Mutations in a nanobody designed against a DUF5678 domain-containing protein

The target, a DUF5678 domain-containing protein from a Chloroflexota bacterium, was represented by this sequence: MLTVTLKPDMAEQINQMANSNQATAEDFVDSILRQHVRAFRREKIRAESNAFEEQKQSLLDQYRGEYVAVHEGKVIDHDPSLRALHLRVFAKLGHTPVLLKKVTDEPDRVLVFRSPKIVRNGA

The starting nanobody had this sequence: QVQLQQSGGGLVQAGGSLRLSCAASGRTSSIYAVGWFRQAPGKEREFVGGIFIESGVITYADSVRGRFTISRDDAKATVYLQMNSLKPEDTAVYYCATDDVPQFWFDPDDFEIWGQGTQVTVSS

Backbone model:
Amino acid sequence: MLTVTLKPDMAEQINQMANSNQATAEDFVDSILRQHVRAFRREKIRAESNAFEEQKQSLLDQYRGEYVAVHEGKVIDHDPSLRALHLRVFAKLGHTPVLLKKVTDEPDRVLVFRSPKIVRNGA
Amino acid sequence: QVQLQQSGGGLVQAGGSLRLSCAASGRTSSIYAVGWFRQAPGKEREFVGGIFIESGVITYADSVRGRFTISRDDAKATVYLQMNSLKPEDTAVYYCATDDVPQFWFDPDDFEIWGQGTQVTVSS
Repeated sequence: MLTVTLKPDMAEQINQMANSNQATAEDFVDSILRQHVRAFRREKIRAESNAFEEQKQSLLDQYRGEYVAVHEGKVIDHDPSLRALHLRVFAKLGHTPVLLKKVTDEPDRVLVFRSPKIVRNGA
Repeated sequence: QVQLQQSGGGLVQAGGSLRLSCAASGRTSSIYAVGWFRQAPGKEREFVGGIFIESGVITYADSVRGRFTISRDDAKATVYLQMNSLKPEDTAVYYCATDDVPQFWFDPDDFEIWGQGTQVTVSS
């Protein structure tokens, strides 16, 4: 369990904002923190995707046809099997946002539930 | 746009079984994970179990591990929650949820697309 103590000036401001939203200070702070954590996770994945694209030619030279795990802008693991990579990264890093992506020069494919046929856009 | 339609649920005696369904429609190609969550009256929504679609990785909350099983039927774009050995404590509204951002964790605040909810009531 994590407990934090707000400085008096911040506590006063939080109480005023919570009251304006008809919420307890606890619920108000919890809501803000959850929104921030969500935004942080999404931004980290975007940053890892950008890092992947910046390195793409080098990754194609080294890992073509494999999946890579990108964390803090670097490839930290790779595997031909997405499942094996996913399980290993999860065991090592837990819920830390990490990009898992296949290294290919084909355009990104739209992911689907596993189907016996390829799903196509349009028509 | 992805929509989730739930079915299943109902009243069952302790020790019984139910199977819940979560059928996806629309742009199902955007689905990276499907999570099951539940909310009892007066409590926060809690994680039950989930599946990552491409990798096939499945994870469960400790409270249901060994009793609940997640499966899928890709032809129907449907995820199932098989609930066995049900206890009165499992009584809740069950929700399936998904999101269109690649990630492999299950926090209810990260999911934006929710099914309508299915009541499960387990009598003693």

The site on the target comprised an arginine-rich helical face (R34, R38, R41, R42, I45), a second helix (L82 to F90) with the loop and strand after it (G94 to L100), and an extended loop (R109 to R114). In the starting design, CDR3 met the arginines and reached the second region, CDR2 lay against the second helix, and CDR1, CDR2 and the framework shared the extended loop. Residues are numbered sequentially along each chain, without an antibody scheme.

All structures and effects on binding were computed by structure prediction, and none was measured. Each variant was compared with its parent sequence, the best design up to that point.

1. The first variant carried S55E+W105I+D107Y. In the starting binder, S55 hydrogen-bonded to target H86 and touched L82, W105 lay against target R41, H95 and P97, and D107 formed a salt bridge with target R41. The variant ranked worse and was set aside. It could not be placed reliably on the target, so its contacts were unknown, although removing both a broad ring and a negative charge beside target R41 was a plausible cost.

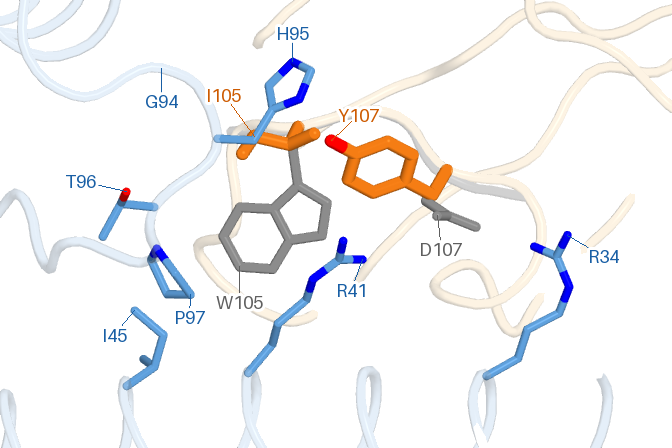
Binder W105I+D107Y is overlaid on the parent pose near target R41, H95 and P97, with old side chains in gray, new ones in orange and target residues in blue. Only one of the repeated predictions is pictured each time, with dashes for its possible hydrogen bonds; the discussion ignores those that don't recur across predictions.

2. F104M replaced a CDR3 phenylalanine that contacted target H86, F90, V98 and L100. The mutation was predicted to improve binding and entered the parent sequence. The methionine rested against target H86, V89 and F90, and binder W105 gained contact with target F90 and T96, although binder D99 lost its salt bridge to target R42. A flexible hydrophobic chain may have suited this patch by leaving the neighbouring tryptophan room to settle.

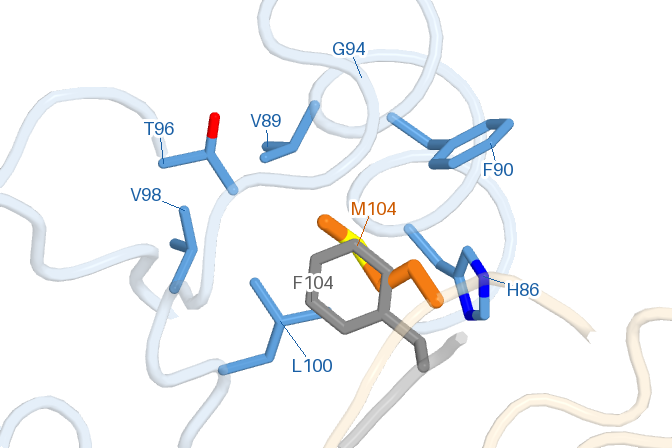
Binder F104M is shown among target H86, V89, F90, V98 and L100.

3. W105G removed the binder side chain that spanned target R41, F90, H95 and T96. Predicted affinity fell, and the tryptophan was retained. Glycine only grazed target F90 and H95, and a backbone hydrogen bond between binder D110 and target R38 disappeared. This single mutation suggested that the broad indole ring supplied useful packing between the two helices and the loop, though glycine may also have loosened CDR3.

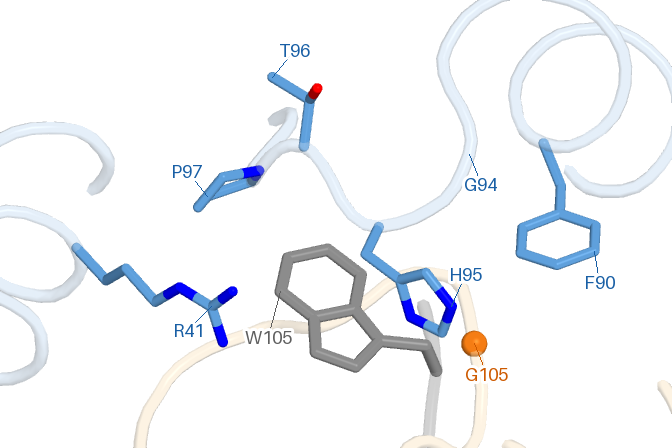
Binder W105G is shown beside target R41, F90, H95 and T96.

4. S29D+F52Y+M104N altered all three CDRs. Binder S29 had brushed target V110, L111 and V112, F52 had leaned on target H86, and M104 had met target H86, V89 and F90. The combination was predicted to impair binding and was dropped. No dependable binding arrangement emerged. A short polar amide at binder position 104 probably matched its largely hydrophobic surroundings poorly, but its effect was not isolated.

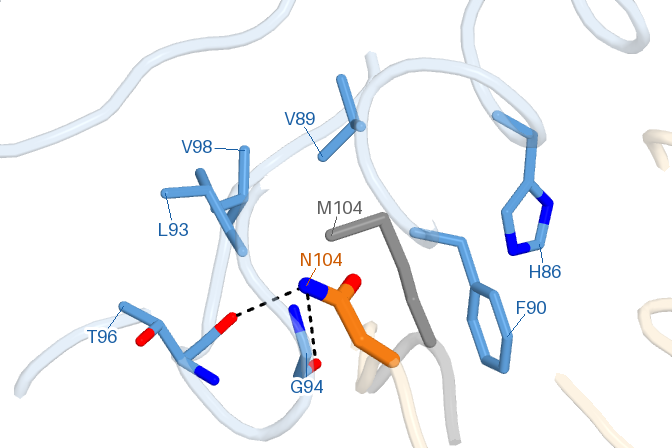
Binder M104N appears with target H86, V89 and F90.

5. F52W+V57P+M104L changed three binder residues that all touched target H86, with V57 also reaching target R83 and L87, and M104 target V89 and F90. This variant ranked far worse, leaving the parent sequence unchanged. Its position on the target was uncertain. A larger ring and a branched leucine could have crowded the histidine, while proline could have distorted the CDR2 backbone.

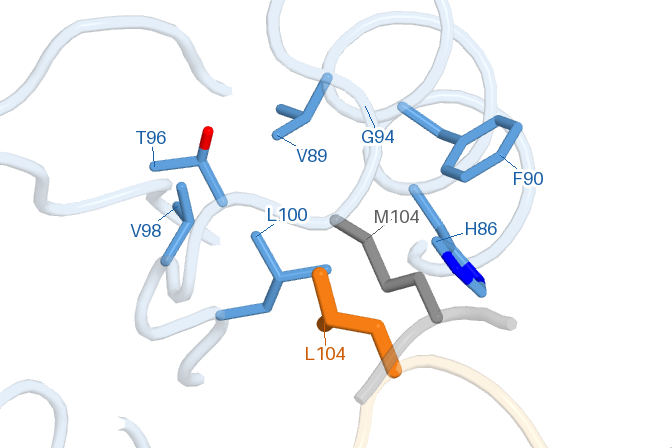
Binder M104L is drawn against target H86, V89, F90 and L100.

6. D99T removed a CDR3 carboxylate that, in the parent sequence, paired with target R38. The modelled interface deteriorated, so the aspartate stayed. Threonine made no persistent contact, and binder E112 also lost its salt bridge to target R38. Contacts gained elsewhere, including one between binder D74 and target R114, evidently did not compensate. The negative charge probably helped to hold CDR3 against the arginine-rich helix.

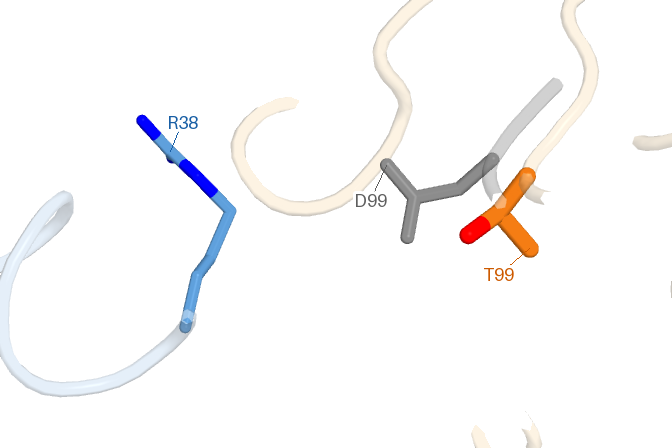
Binder D99T is shown next to target R38.

7. V57I+V101Q replaced two binder valines, the first touching target R83, H86 and L87 and the second target R41 and R42. Predicted affinity rose, and both mutations were carried forward. Isoleucine kept the same partners, while glutamine lay against target R42 and hydrogen-bonded to it. Salt bridges formed from binder D99 to target R42 and from binder D107 to target R41, although binder S55 lost contact with target H86. Fuller packing, the added polar contact or both could have explained the gain.

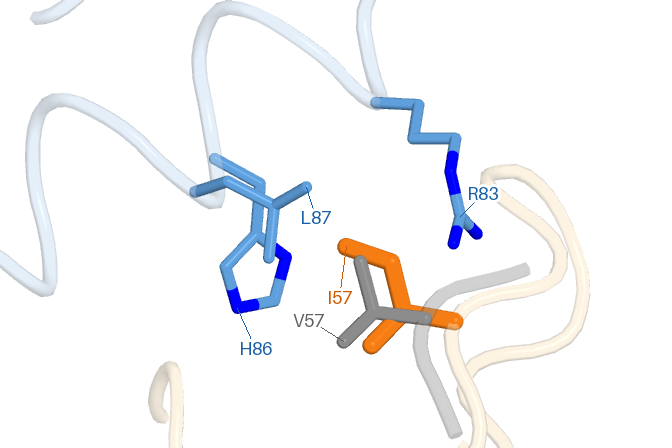
Binder V57I is shown with target R83, H86 and L87.

8. In F52I+D99R+E112R, the binder gave up an aromatic ring beside target H86 and two acids, of which D99 had paired with target R42 and E112 with target R38 and R42. The mutations were predicted to be very harmful and were discarded. No trustworthy complex was obtained. Repulsion between the new arginines and those of the target was the likeliest cause, though F52I may have contributed.

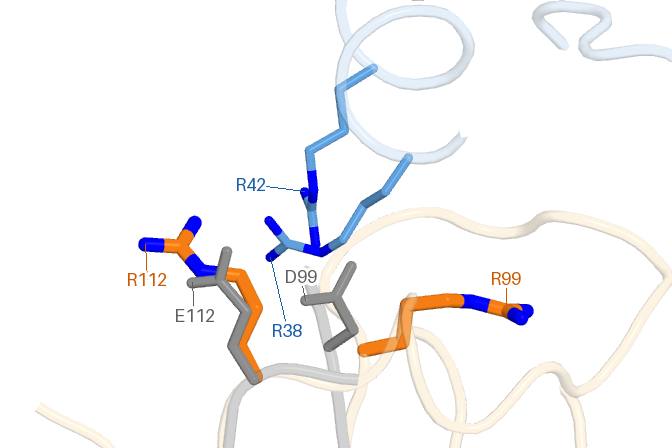
Binder D99R+E112R is superimposed on the parent pose beside target R38 and R42.

9. S29K+I53T+I57L affected binder residues that contacted, respectively, target V110, target F113, and target R83, H86 and L87. The modelled interface deteriorated sharply, and none of the mutations was kept. Lysine scarcely reached target L111, threonine met L111 in place of F113, and leucine made only glancing contact with target R83 and H86. CDR2 thus appeared to have lost packing on two separate parts of the site.

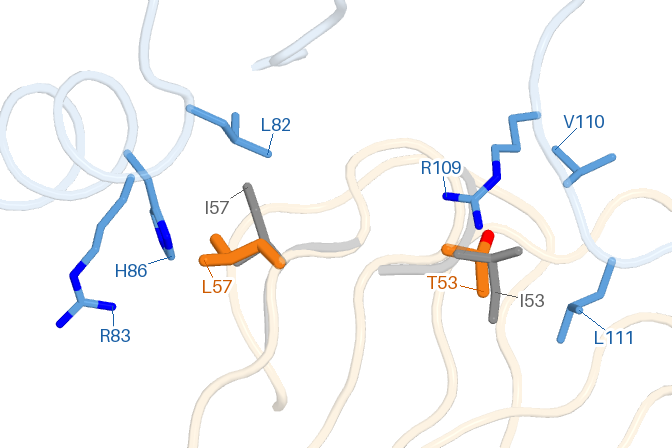
Binder I53T+I57L is shown near target R83, H86 and L111, with the parent binder laid onto the variant's pose.

10. F52L+S55I+W105Y changed the binder's contacts with target H86 (F52), with target L82 (S55), and with target R41, F90 and H95 to P97 (W105). Predicted affinity fell steeply, and the parent sequence stood. The variant had no reliable placement from which to read contacts. Shrinking two aromatic side chains may have reduced the buried surface, and isoleucine may have been too bulky at binder position 55.

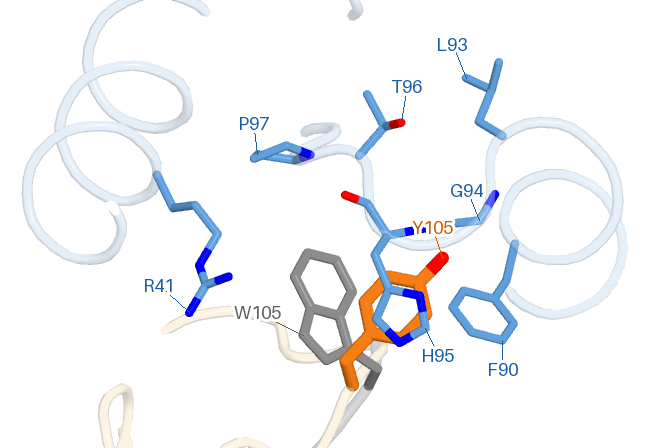
Binder W105Y is laid onto the parent pose among target R41, F90, H95 and P97.

11. S30D+I57S combined a mutation at binder S30, which had no stable partner, with one at I57, which lay against target R83, H86 and L87. The pair was predicted to impair binding severely and was not retained. The binding geometry was left unresolved. Serine presumably could not replace the hydrophobic bulk of isoleucine, although a penalty from the new charge in CDR1 could not be excluded.

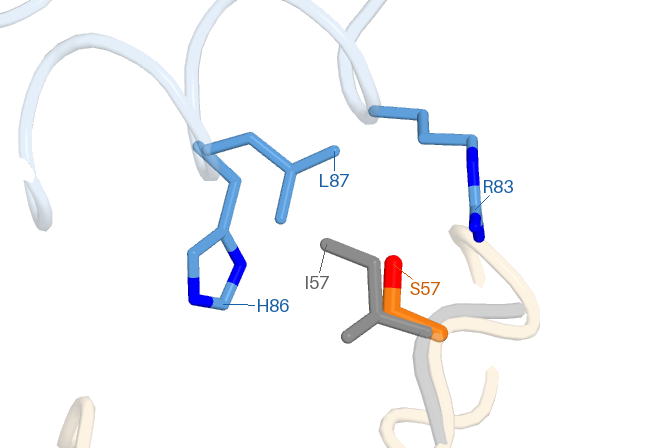
Binder I57S is overlaid on the parent pose beside target R83, H86 and L87.

12. The next variant carried G26N+S55A+D109E. Binder G26 had made no lasting contact, S55 had touched target L82, and D109 had formed a salt bridge with target R34 and a backbone hydrogen bond with R38. The variant ranked better and became the parent sequence. The new residues kept essentially the same partners, with asparagine still making no lasting contact. Elsewhere, binder S30 and I31 gained hydrogen bonds to the backbone of target L111, while binder M104 lost its backbone hydrogen bond to target H86. CDR1 may have become better seated, but contacts at the mutated positions did not explain the gain.

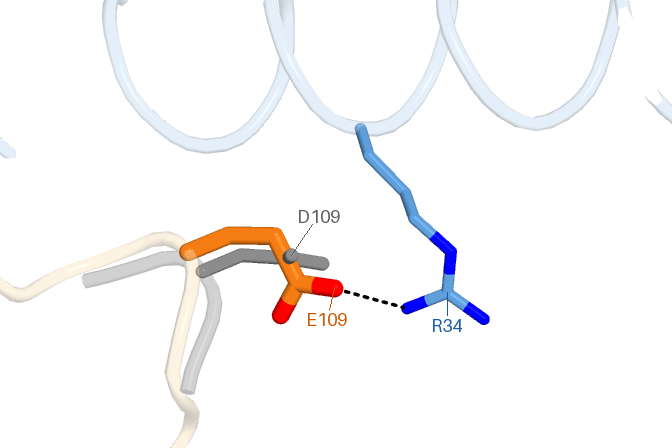
Binder D109E is shown with target R34.

13. A55S+Q101V restored two starting residues. Binder A55 had touched target L82, while Q101 had rested against target R42 and I45 and hydrogen-bonded to the R42 backbone. The reversion ranked far worse and was rejected. Serine still met target L82, but valine kept only its packing against target R42. The backbone hydrogen bond from binder G56 to target R83 and the salt bridge from binder D107 to target R41 were also lost. Glutamine's reach and polar tip probably mattered, although the two mutations were not separated.

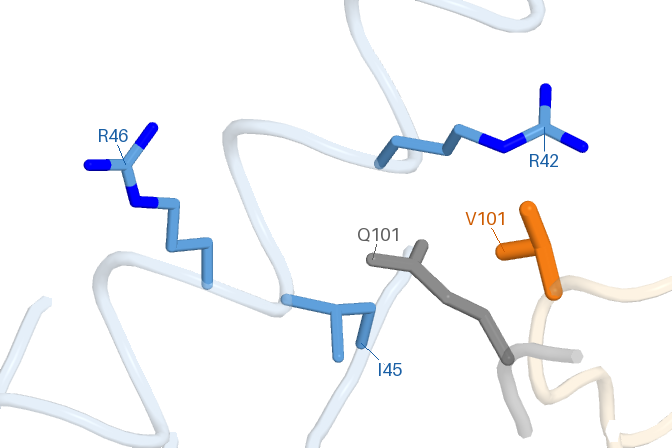
Binder Q101V appears alongside target R42, I45 and R46.

14. I57V+D107L shortened the binder side chain facing target R83, H86 and L87, and replaced an aspartate that paired with target R41 and hydrogen-bonded to H95. Together they were predicted to be harmful, and the parent sequence was kept. Valine only skimmed target R83, and leucine touched target H95 with neither polar bond. The binder shifted, gaining some contacts but losing those of its S30 with target L111 and its I53 with target F113. Weakening either mutated site may have allowed this movement.

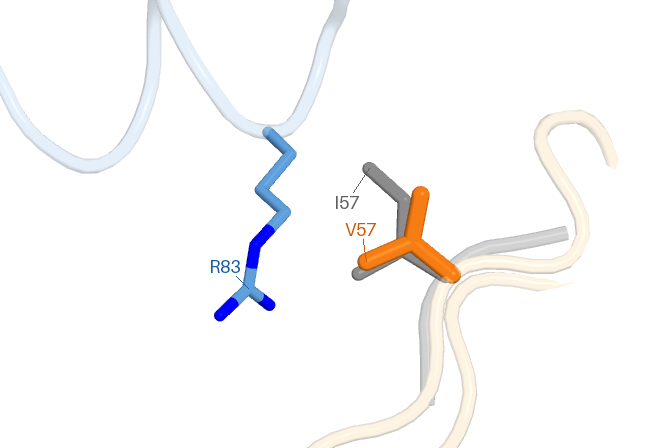
Binder I57V is shown near target R83, with the parent binder superimposed on the variant's pose.

15. S30T+I53Q+F111T involved binder S30, which hydrogen-bonded to the backbone of target L111, binder I53, which contacted target F113, and binder F111, which had no consistent target contact. Predicted affinity dropped greatly, and the variant was set aside. No credible docking arrangement was found. A polar glutamine may have suited target F113 poorly, and the binder's own F111 may have supported the shape of CDR3.

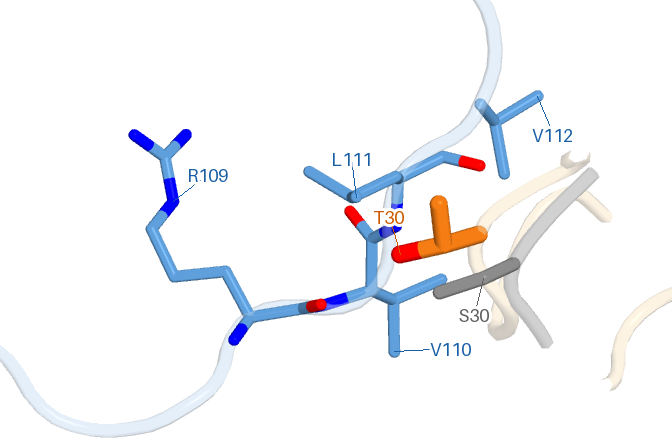
Binder S30T is laid onto the parent pose beside target V110, L111 and V112.

The best design overall was variant 12, which carried G26N+S55A+V57I+V101Q+F104M+D109E relative to the start. It ranked far better than the starting nanobody, and its interface was predicted with moderate confidence.

Its sequence was: QVQLQQSGGGLVQAGGSLRLSCAASNRTSSIYAVGWFRQAPGKEREFVGGIFIEAGIITYADSVRGRFTISRDDAKATVYLQMNSLKPEDTAVYYCATDDQPQMWFDPEDFEIWGQGTQVTVSS

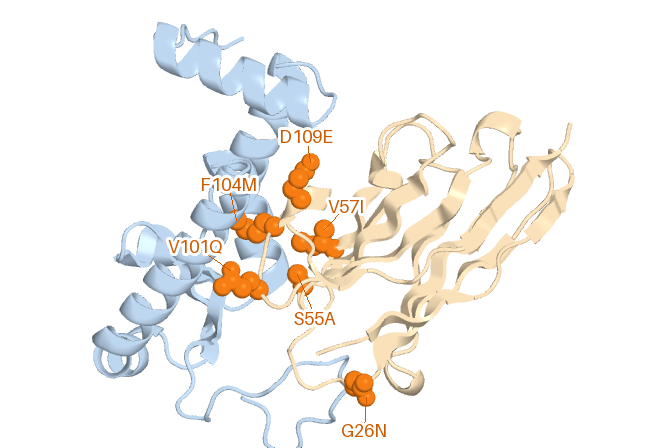
The whole final complex is shown with the target in pale blue, the binder in pale orange and side chains that differ from the start as orange spheres.

Taken together, the predictions favored an acidic CDR3 against the target's arginine-rich helix. Binder D99, D100, D107, E109, D110 and E112 formed salt bridges across target R34, R38, R41 and R42, accompanied by a long polar glutamine at binder position 101. Around target H86 to L100, the predictions favored a flexible methionine at binder position 104 next to a broad tryptophan at 105. Only D99, M104 and W105 were supported by single mutations, and the other preferences were inferred from combinations or contacts.

In CDR2, the favored binder kept phenylalanine at 52, a small alanine at 55 and isoleucine at 57 against the second helix. Hydrophobic binder residues V34, I53, A77 and V79 surrounded target F113, while binder S30 and I31 hydrogen-bonded to the target backbone at L111. The predictions argued against neutralizing or reversing the CDR3 acids, shrinking W105, and combinations that placed bulky residues at binder position 55 or polar ones at 53, 57 or 104.